Researcher: The target is a coiled coil domain-containing protein from Cyanobacteriota, possibly a single domain of it. The site spans two helical stretches and the short loop between them, and the binder is an antibody Fv.

Target sequence: MSEPNSKGEMEQKLAEMGSKIDELKGKASQASEERKAELDQQINQLQEKKEALQQRLNDLQEATGEAWDEVKSGFQSAWDELNQAFEKAKDQFK

Starting design: VH: QVQLQQSDAELVKPGASVKISCKASGYKYDILILHWVKQKPEQGLEWIGYIIVNKNRAKYNEKFKGKATLTADKSSSTAYMQLNSLTSEDSAVYFCKMLGMGYWGQGTTLTVSS VL: DIVMTQSQKFMSTSLGNRVSVTCKASQNINTRVAWFQQKPGQSPKTLIYSASNRYSGVPDRFTGSGSGTDFTLTINNVQSEDLAEYFCQQNYDDVITFGGGTKLEIK

In silico complex, binder last:
Amino acid sequence: MSEPNSKGEMEQKLAEMGSKIDELKGKASQASEERKAELDQQINQLQEKKEALQQRLNDLQEATGEAWDEVKSGFQSAWDELNQAFEKAKDQFK
Amino acid sequence: QVQLQQSDAELVKPGASVKISCKASGYKYDILILHWVKQKPEQGLEWIGYIIVNKNRAKYNEKFKGKATLTADKSSSTAYMQLNSLTSEDSAVYFCKMLGMGYWGQGTTLTVSS
Amino acid sequence: DIVMTQSQKFMSTSLGNRVSVTCKASQNINTRVAWFQQKPGQSPKTLIYSASNRYSGVPDRFTGSGSGTDFTLTINNVQSEDLAEYFCQQNYDDVITFGGGTKLEIK
Repeated sequence: MSEPNSKGEMEQKLAEMGSKIDELKGKASQASEERKAELDQQINQLQEKKEALQQRLNDLQEATGEAWDEVKSGFQSAWDELNQAFEKAKDQFK
Repeated sequence: QVQLQQSDAELVKPGASVKISCKASGYKYDILILHWVKQKPEQGLEWIGYIIVNKNRAKYNEKFKGKATLTADKSSSTAYMQLNSLTSEDSAVYFCKMLGMGYWGQGTTLTVSS
Repeated sequence: DIVMTQSQKFMSTSLGNRVSVTCKASQNINTRVAWFQQKPGQSPKTLIYSASNRYSGVPDRFTGSGSGTDFTLTINNVQSEDLAEYFCQQNYDDVITFGGGTKLEIK
């Protein structure tokens, strides 16, 4: 296992995003019925992106060498996409 | 659900070449790394190599260099394994397996017979 | 290459029993071991990664343990559908190798 600190950092990032998405779930539960469906859709999309990141994190436990580097790079790219999607969604929960 | 669909069984003569495919679908991330594994009847498993599909870059078991060539088409999420100069020792079931998922393809049976 | 040895080629047990399949690596591979199941006439299915982590959908009666050179797949409360061959695999270096397999028969 070639980079445990990098994996630990990725695990922490996913946990923090999970907490942030949970906050949005709380706000959606307090929204009017008209808005709740839209907010739930946004939350579902964020959850799907987070689940894909968790899978890449699991893949690091099976990869070595160039394959490990490729999976790590994929995680970083998908993280950037999730973070951007979260910030856009957050503006709709104000 | 992730699915690995392999090409149909092949019956070929010694000395020929064959190209086996493995198409991935249903996965939710942009990295696809596929292992190829050989299984002969009543024998164990041998790792042939892997291919990083999005880079079209392969790593081989030294035993299979010259026998196997791994390539990929990123746009179709498909990996290929070409086996050259076939002999009866190449008769086996060949599997592809996705890295990081517990899923294997259905296998492709190759029979090399005169 | 790292040699993975499954010293038991064949094991027999009864429904409800506990069985342990062992695998020994020729060098320290930390926890870089996977276990997979192959039922007769079927493709393999991976059960365990990183020595002890179950894949989604794998019953919790399957457990993996060990680190270093000695690894064990334990099947608790053996069921009739557990009739299969079990293989270990190392992914410590870039050259993947498999154990020779252990066939489990259920009486």

Modeller: Numbering runs sequentially along each chain. The target's loop, Ala63 to Gly65, is flanked by acidic Asp59, Glu62, Glu66 and Glu70. All structures and binding effects here are computed estimates that still need testing in the laboratory.

Researcher: What does heavy R57K do in CDR-H2?

Modeller: Predicted affinity is about unchanged. Lysine keeps arginine's salt bridge with target Glu66 and also rests against it, so either positive side chain seems to serve. Heavy Tyr29 loses its hydrogen bond to target Asp59. The starting design remains the running best.

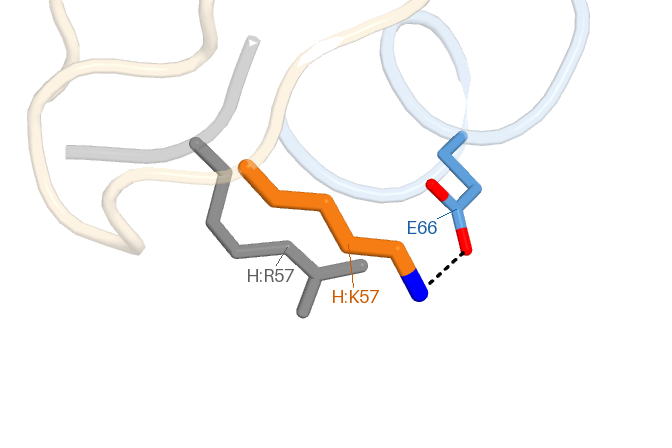
Heavy R57K beside target Glu66, with the old side chain gray, the new one orange and target residues blue. In every panel, a dashed line is a polar contact in that particular model; only those that persist from model to model count as bonds in the text.

Researcher: And heavy R57K/light R32N, which also changes CDR-L1?

Modeller: This variant is predicted to bind worse, and is dropped. Light Arg32 hydrogen-bonds to the backbone of target Ala63, which the shorter asparagine may not reach, though the variant has no reliable pose to inspect. Since R57K alone is neutral, suspicion falls on R32N.

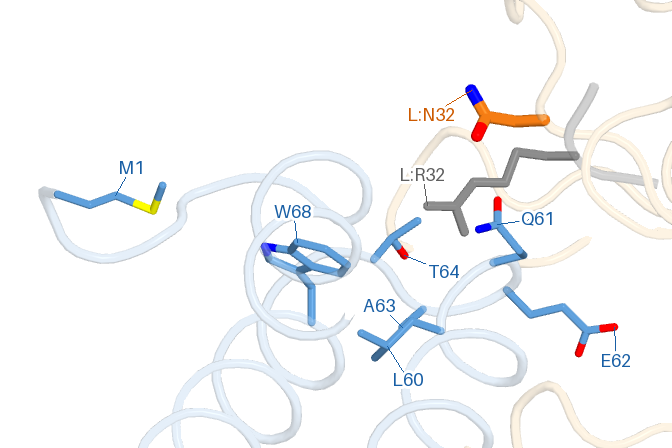
Light R32N near target Leu60 to Thr64 and Trp68.

Researcher: What about light S50N in CDR-L2?

Modeller: Predicted binding holds level, so serine stays. Both small polar side chains hydrogen-bond to target Gln61. Asparagine also presses against it, without evident benefit.

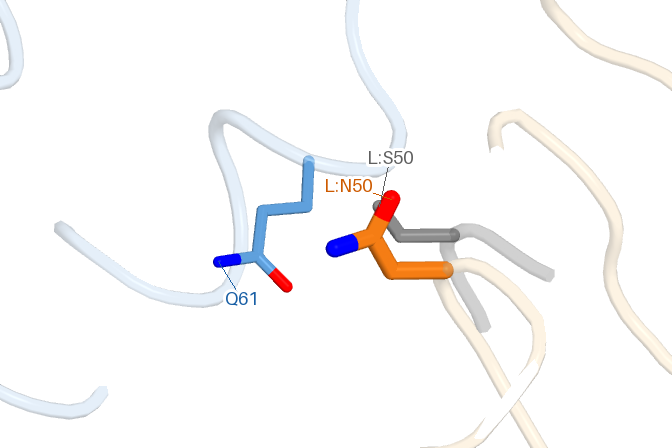
Light S50N beside target Gln61.

Researcher: How does heavy I33V/G100A fare?

Modeller: Predicted affinity falls, and neither substitution is kept. Ile33 in CDR-H1 lies against target Ala67, while the backbone of Gly100 in CDR-H3 hydrogen-bonds to target Gln55 and Glu62. Valine may reach less well, or alanine may crowd the loop, but the new pose is uncertain and the effects cannot be separated.

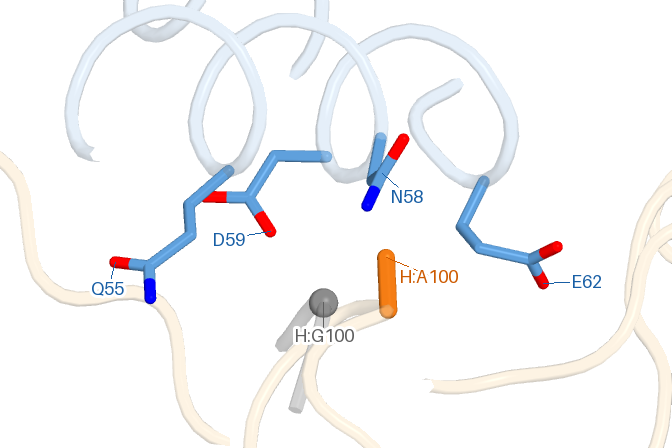
Heavy G100A near target Gln55, Asn58, Asp59 and Glu62.

Researcher: What happens with heavy L99Y/light R32V?

Modeller: The pair is predicted to impair binding, and is discarded. Heavy Leu99 in CDR-H3 nestles against target Asp59, Glu62 and Ala63. Tyrosine may fit poorly there, and valine's side chain cannot replace the hydrogen bond from light Arg32. With no dependable pose, either could be responsible.

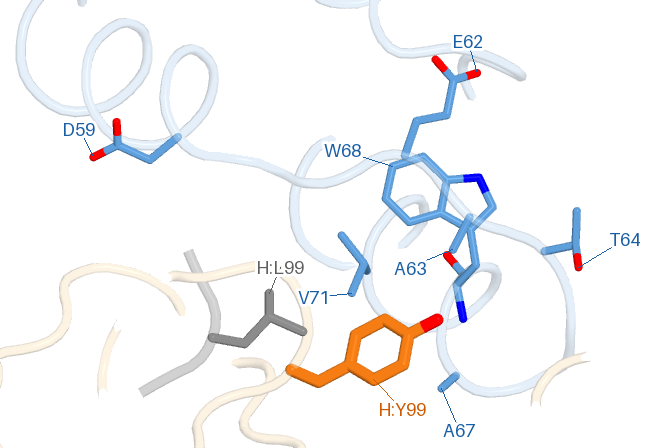
Heavy L99Y near target Asp59, Glu62, Ala63 and Ala67.

Researcher: And light N53S in CDR-L2?

Modeller: Predicted affinity hardly moves. Neither residue holds a steady target contact in this comparison, which may explain the tolerance. Light Arg32 gains a salt bridge with target Glu3, to no apparent advantage. Asparagine stays.

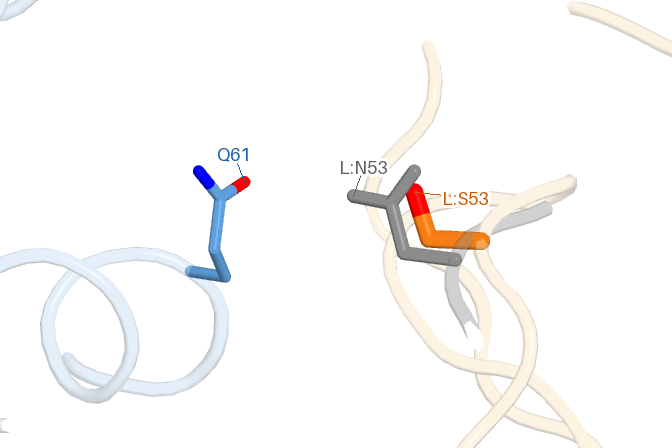
Light N53S near target Gln61.

Researcher: What does light N91R do in CDR-L3?

Modeller: It is predicted to bind worse, so the starting design still leads. Asn91 sits against target Glu62. Arginine would complement that charge, but no convincing pose emerges. Perhaps it is too long, or too near heavy Lys97, which already pairs with Glu62.

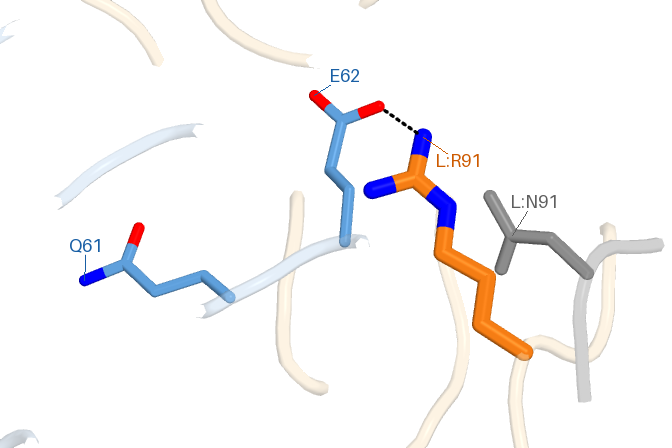
Light N91R near target Gln61 and Glu62.

Researcher: How about heavy I31V in CDR-H1?

Modeller: Predicted affinity rises, making this the running best. Valine, one carbon smaller, touches target Glu70 just as isoleucine does, and heavy Tyr29 loses its hydrogen bond to target Asp59. The contacts do not explain the gain.

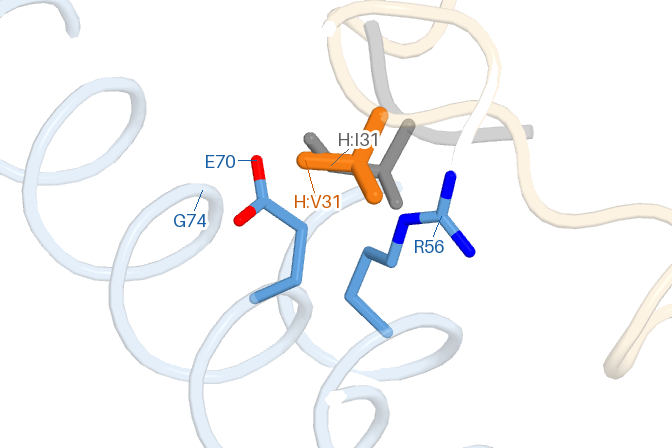
Heavy I31V near target Arg56, Glu70 and Gly74.

Researcher: On that background, what does heavy G100P do?

Modeller: Predicted affinity falls sharply, and glycine stays. Its backbone hydrogen-bonds to target Glu62. Proline lacks an amide hydrogen and restricts the backbone, so it plausibly breaks that bond or distorts CDR-H3, though there is no trustworthy pose to confirm this.

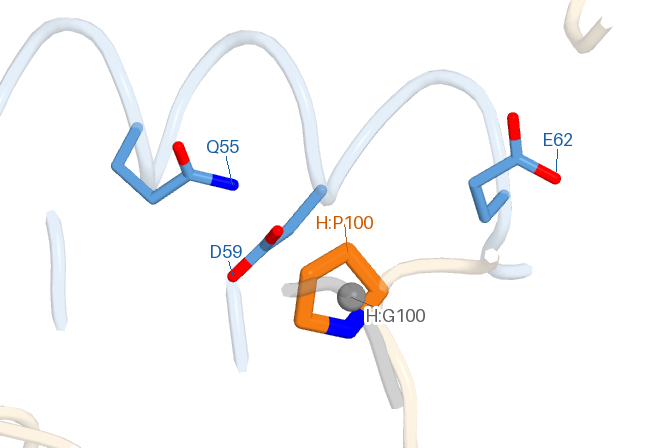
Heavy G100P near target Gln55, Asp59 and Glu62.

Researcher: And heavy N54R/G102R, in CDR-H2 and CDR-H3?

Modeller: Together they are predicted to improve binding, and both join the running best. At heavy position 54, a hydrogen bond to target Glu70 becomes a salt bridge, while heavy Lys55 eases away from it. Heavy Val31 now reaches target Val71, and light Asn91 bonds to the backbone of target Gln61. Position 102 has no steady contact before or after. Added positive charge probably suits this acidic surface, but neither substitution can be credited alone.

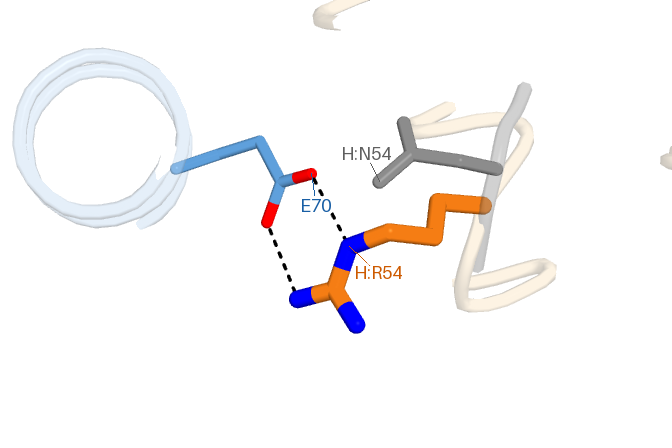
Heavy N54R beside target Glu70.

Researcher: What comes of heavy R54H/K55L?

Modeller: This variant is predicted to bind far worse, and is set aside. Histidine hydrogen-bonds to target Glu70 but forms no salt bridge, and leucine lies against that glutamate where lysine only grazes it. Heavy Ile33 loses touch with Glu70, and light Asn91 loses its bond to target Gln61. Removing positive charge from both positions is a likely cause, with their shares unknown.

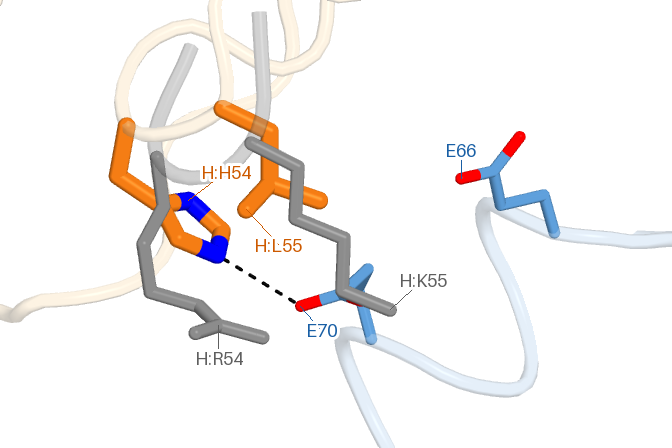
Heavy R54H/K55L near target Glu66 and Glu70.

Researcher: What about heavy L99F?

Modeller: It is predicted to impair binding severely, so leucine stays. The ring keeps contact with target Ala63 and reaches Ala67, but gives up Asp59 and Glu62. Light Arg32, Ser50 and Asn91 all lose contacts with target Gln61. This suggests that an aromatic ring fits badly and disturbs the light chain's grip.

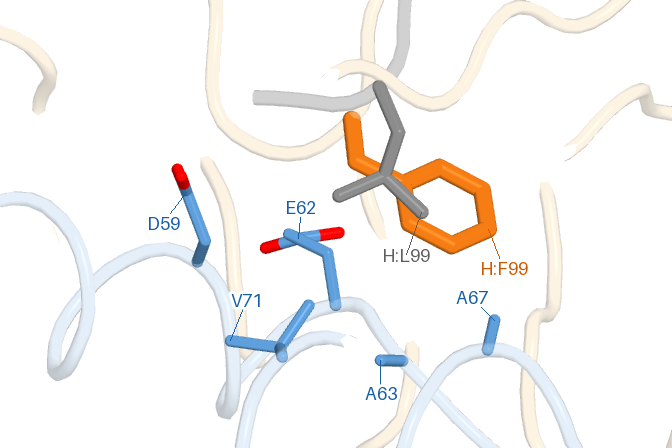
Heavy L99F near target Asp59, Glu62, Ala63 and Ala67.

Researcher: And light V33L in CDR-L1?

Modeller: There is no real change in predicted affinity. Neither hydrophobic side chain steadily contacts the target, and the running best keeps valine.

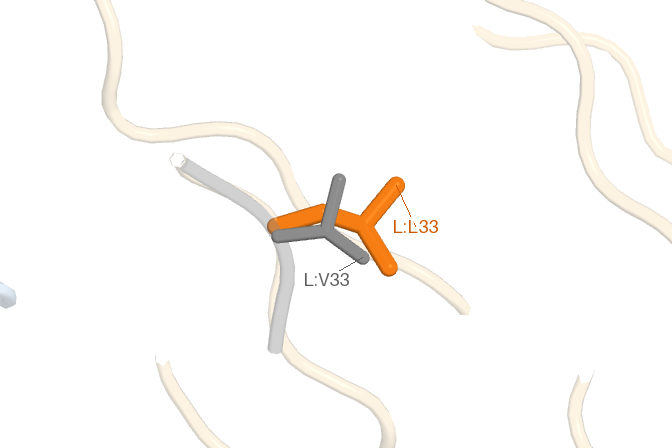
Light V33L, with no target residue close enough to draw.

Researcher: How does heavy L99P/light S50D turn out?

Modeller: Predicted affinity falls steeply, and neither is adopted. Proline touches target Asp59 and Glu62 but misses Ala63. Aspartate trades serine's contacts with target Gln61 for a salt bridge with Lys7. Heavy Lys55 gains one with target Glu66, but light Arg32 lets go of target Leu60 and Gln61, and heavy Val31 leaves target Val71. The new charge pairs apparently cannot offset the lost fit, and either substitution could be the cause.

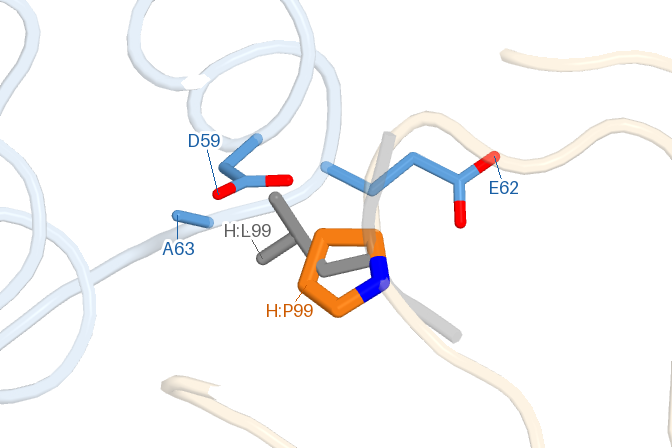
Heavy L99P near target Asp59, Glu62 and Ala63, with the old binder laid onto the new pose.

Researcher: What does heavy Y29G do in CDR-H1?

Modeller: It is predicted to bind better, and becomes the running best. Tyrosine leans on target Ala52 and Arg56, whereas glycine merely brushes Arg56. Losing contact does not itself explain a gain, though removing the ring might let the loop settle more comfortably.

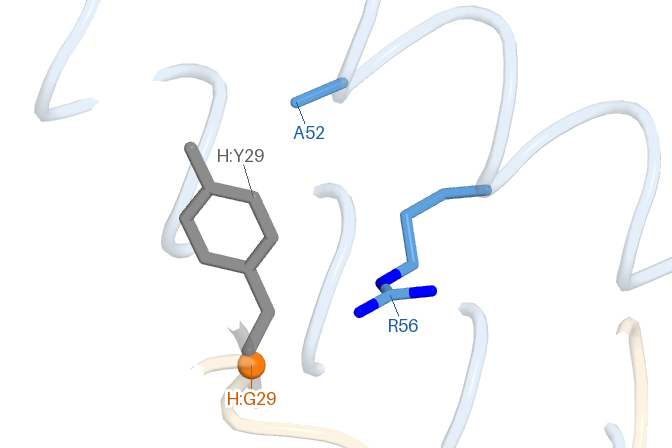
Heavy Y29G near target Ala52 and Arg56.

Researcher: Which design is best overall?

Modeller: The one carrying heavy Y29G/I31V/N54R/G102R, with the light chain unchanged. It is predicted to bind far better than the start, with moderate confidence in its interface.

Final design: VH: QVQLQQSDAELVKPGASVKISCKASGYKGDVLILHWVKQKPEQGLEWIGYIIVRKNRAKYNEKFKGKATLTADKSSSTAYMQLNSLTSEDSAVYFCKMLGMRYWGQGTTLTVSS VL: DIVMTQSQKFMSTSLGNRVSVTCKASQNINTRVAWFQQKPGQSPKTLIYSASNRYSGVPDRFTGSGSGTDFTLTINNVQSEDLAEYFCQQNYDDVITFGGGTKLEIK

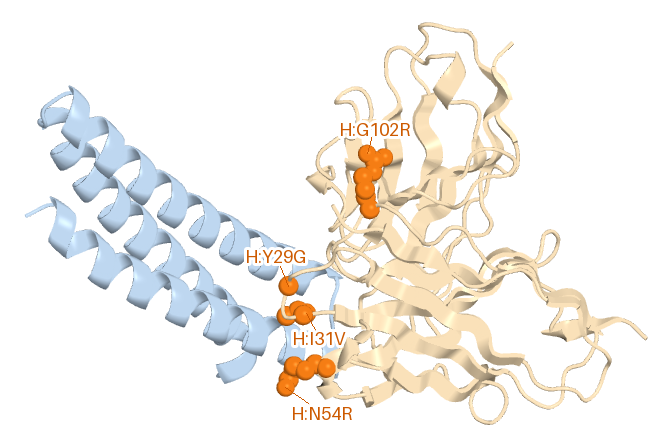
The final complex, with the target pale blue, the binder pale orange and side chains that differ from the start as orange spheres.

Researcher: So what does this target want from a binder?

Modeller: The predictions favor positive side chains facing its glutamates: heavy Lys97 at Glu62, arginine or lysine at heavy 57 for Glu66, and heavy Arg54 and Lys55 at Glu70. Target Arg56 pairs with heavy Asp30 and hydrogen-bonds to heavy Tyr27.

They also favor aliphatic packing, with heavy Leu99 at target Ala63, Ile33 at Ala67 and Val31 at Val71, alongside glycine at heavy 29 and 100. The light chain supplies hydrogen bonds, from Arg32 to the target backbone, Ser50 and Asn91 to target Gln61, Tyr55 to Glu62 and Asp94 to Thr64.

They disfavor phenylalanine at heavy 99, proline at heavy 100 and arginine at light 91. Judging from paired substitutions only, they also argue against other replacements of heavy Leu99, losing light Arg32, or stripping the charge from heavy 54 and 55.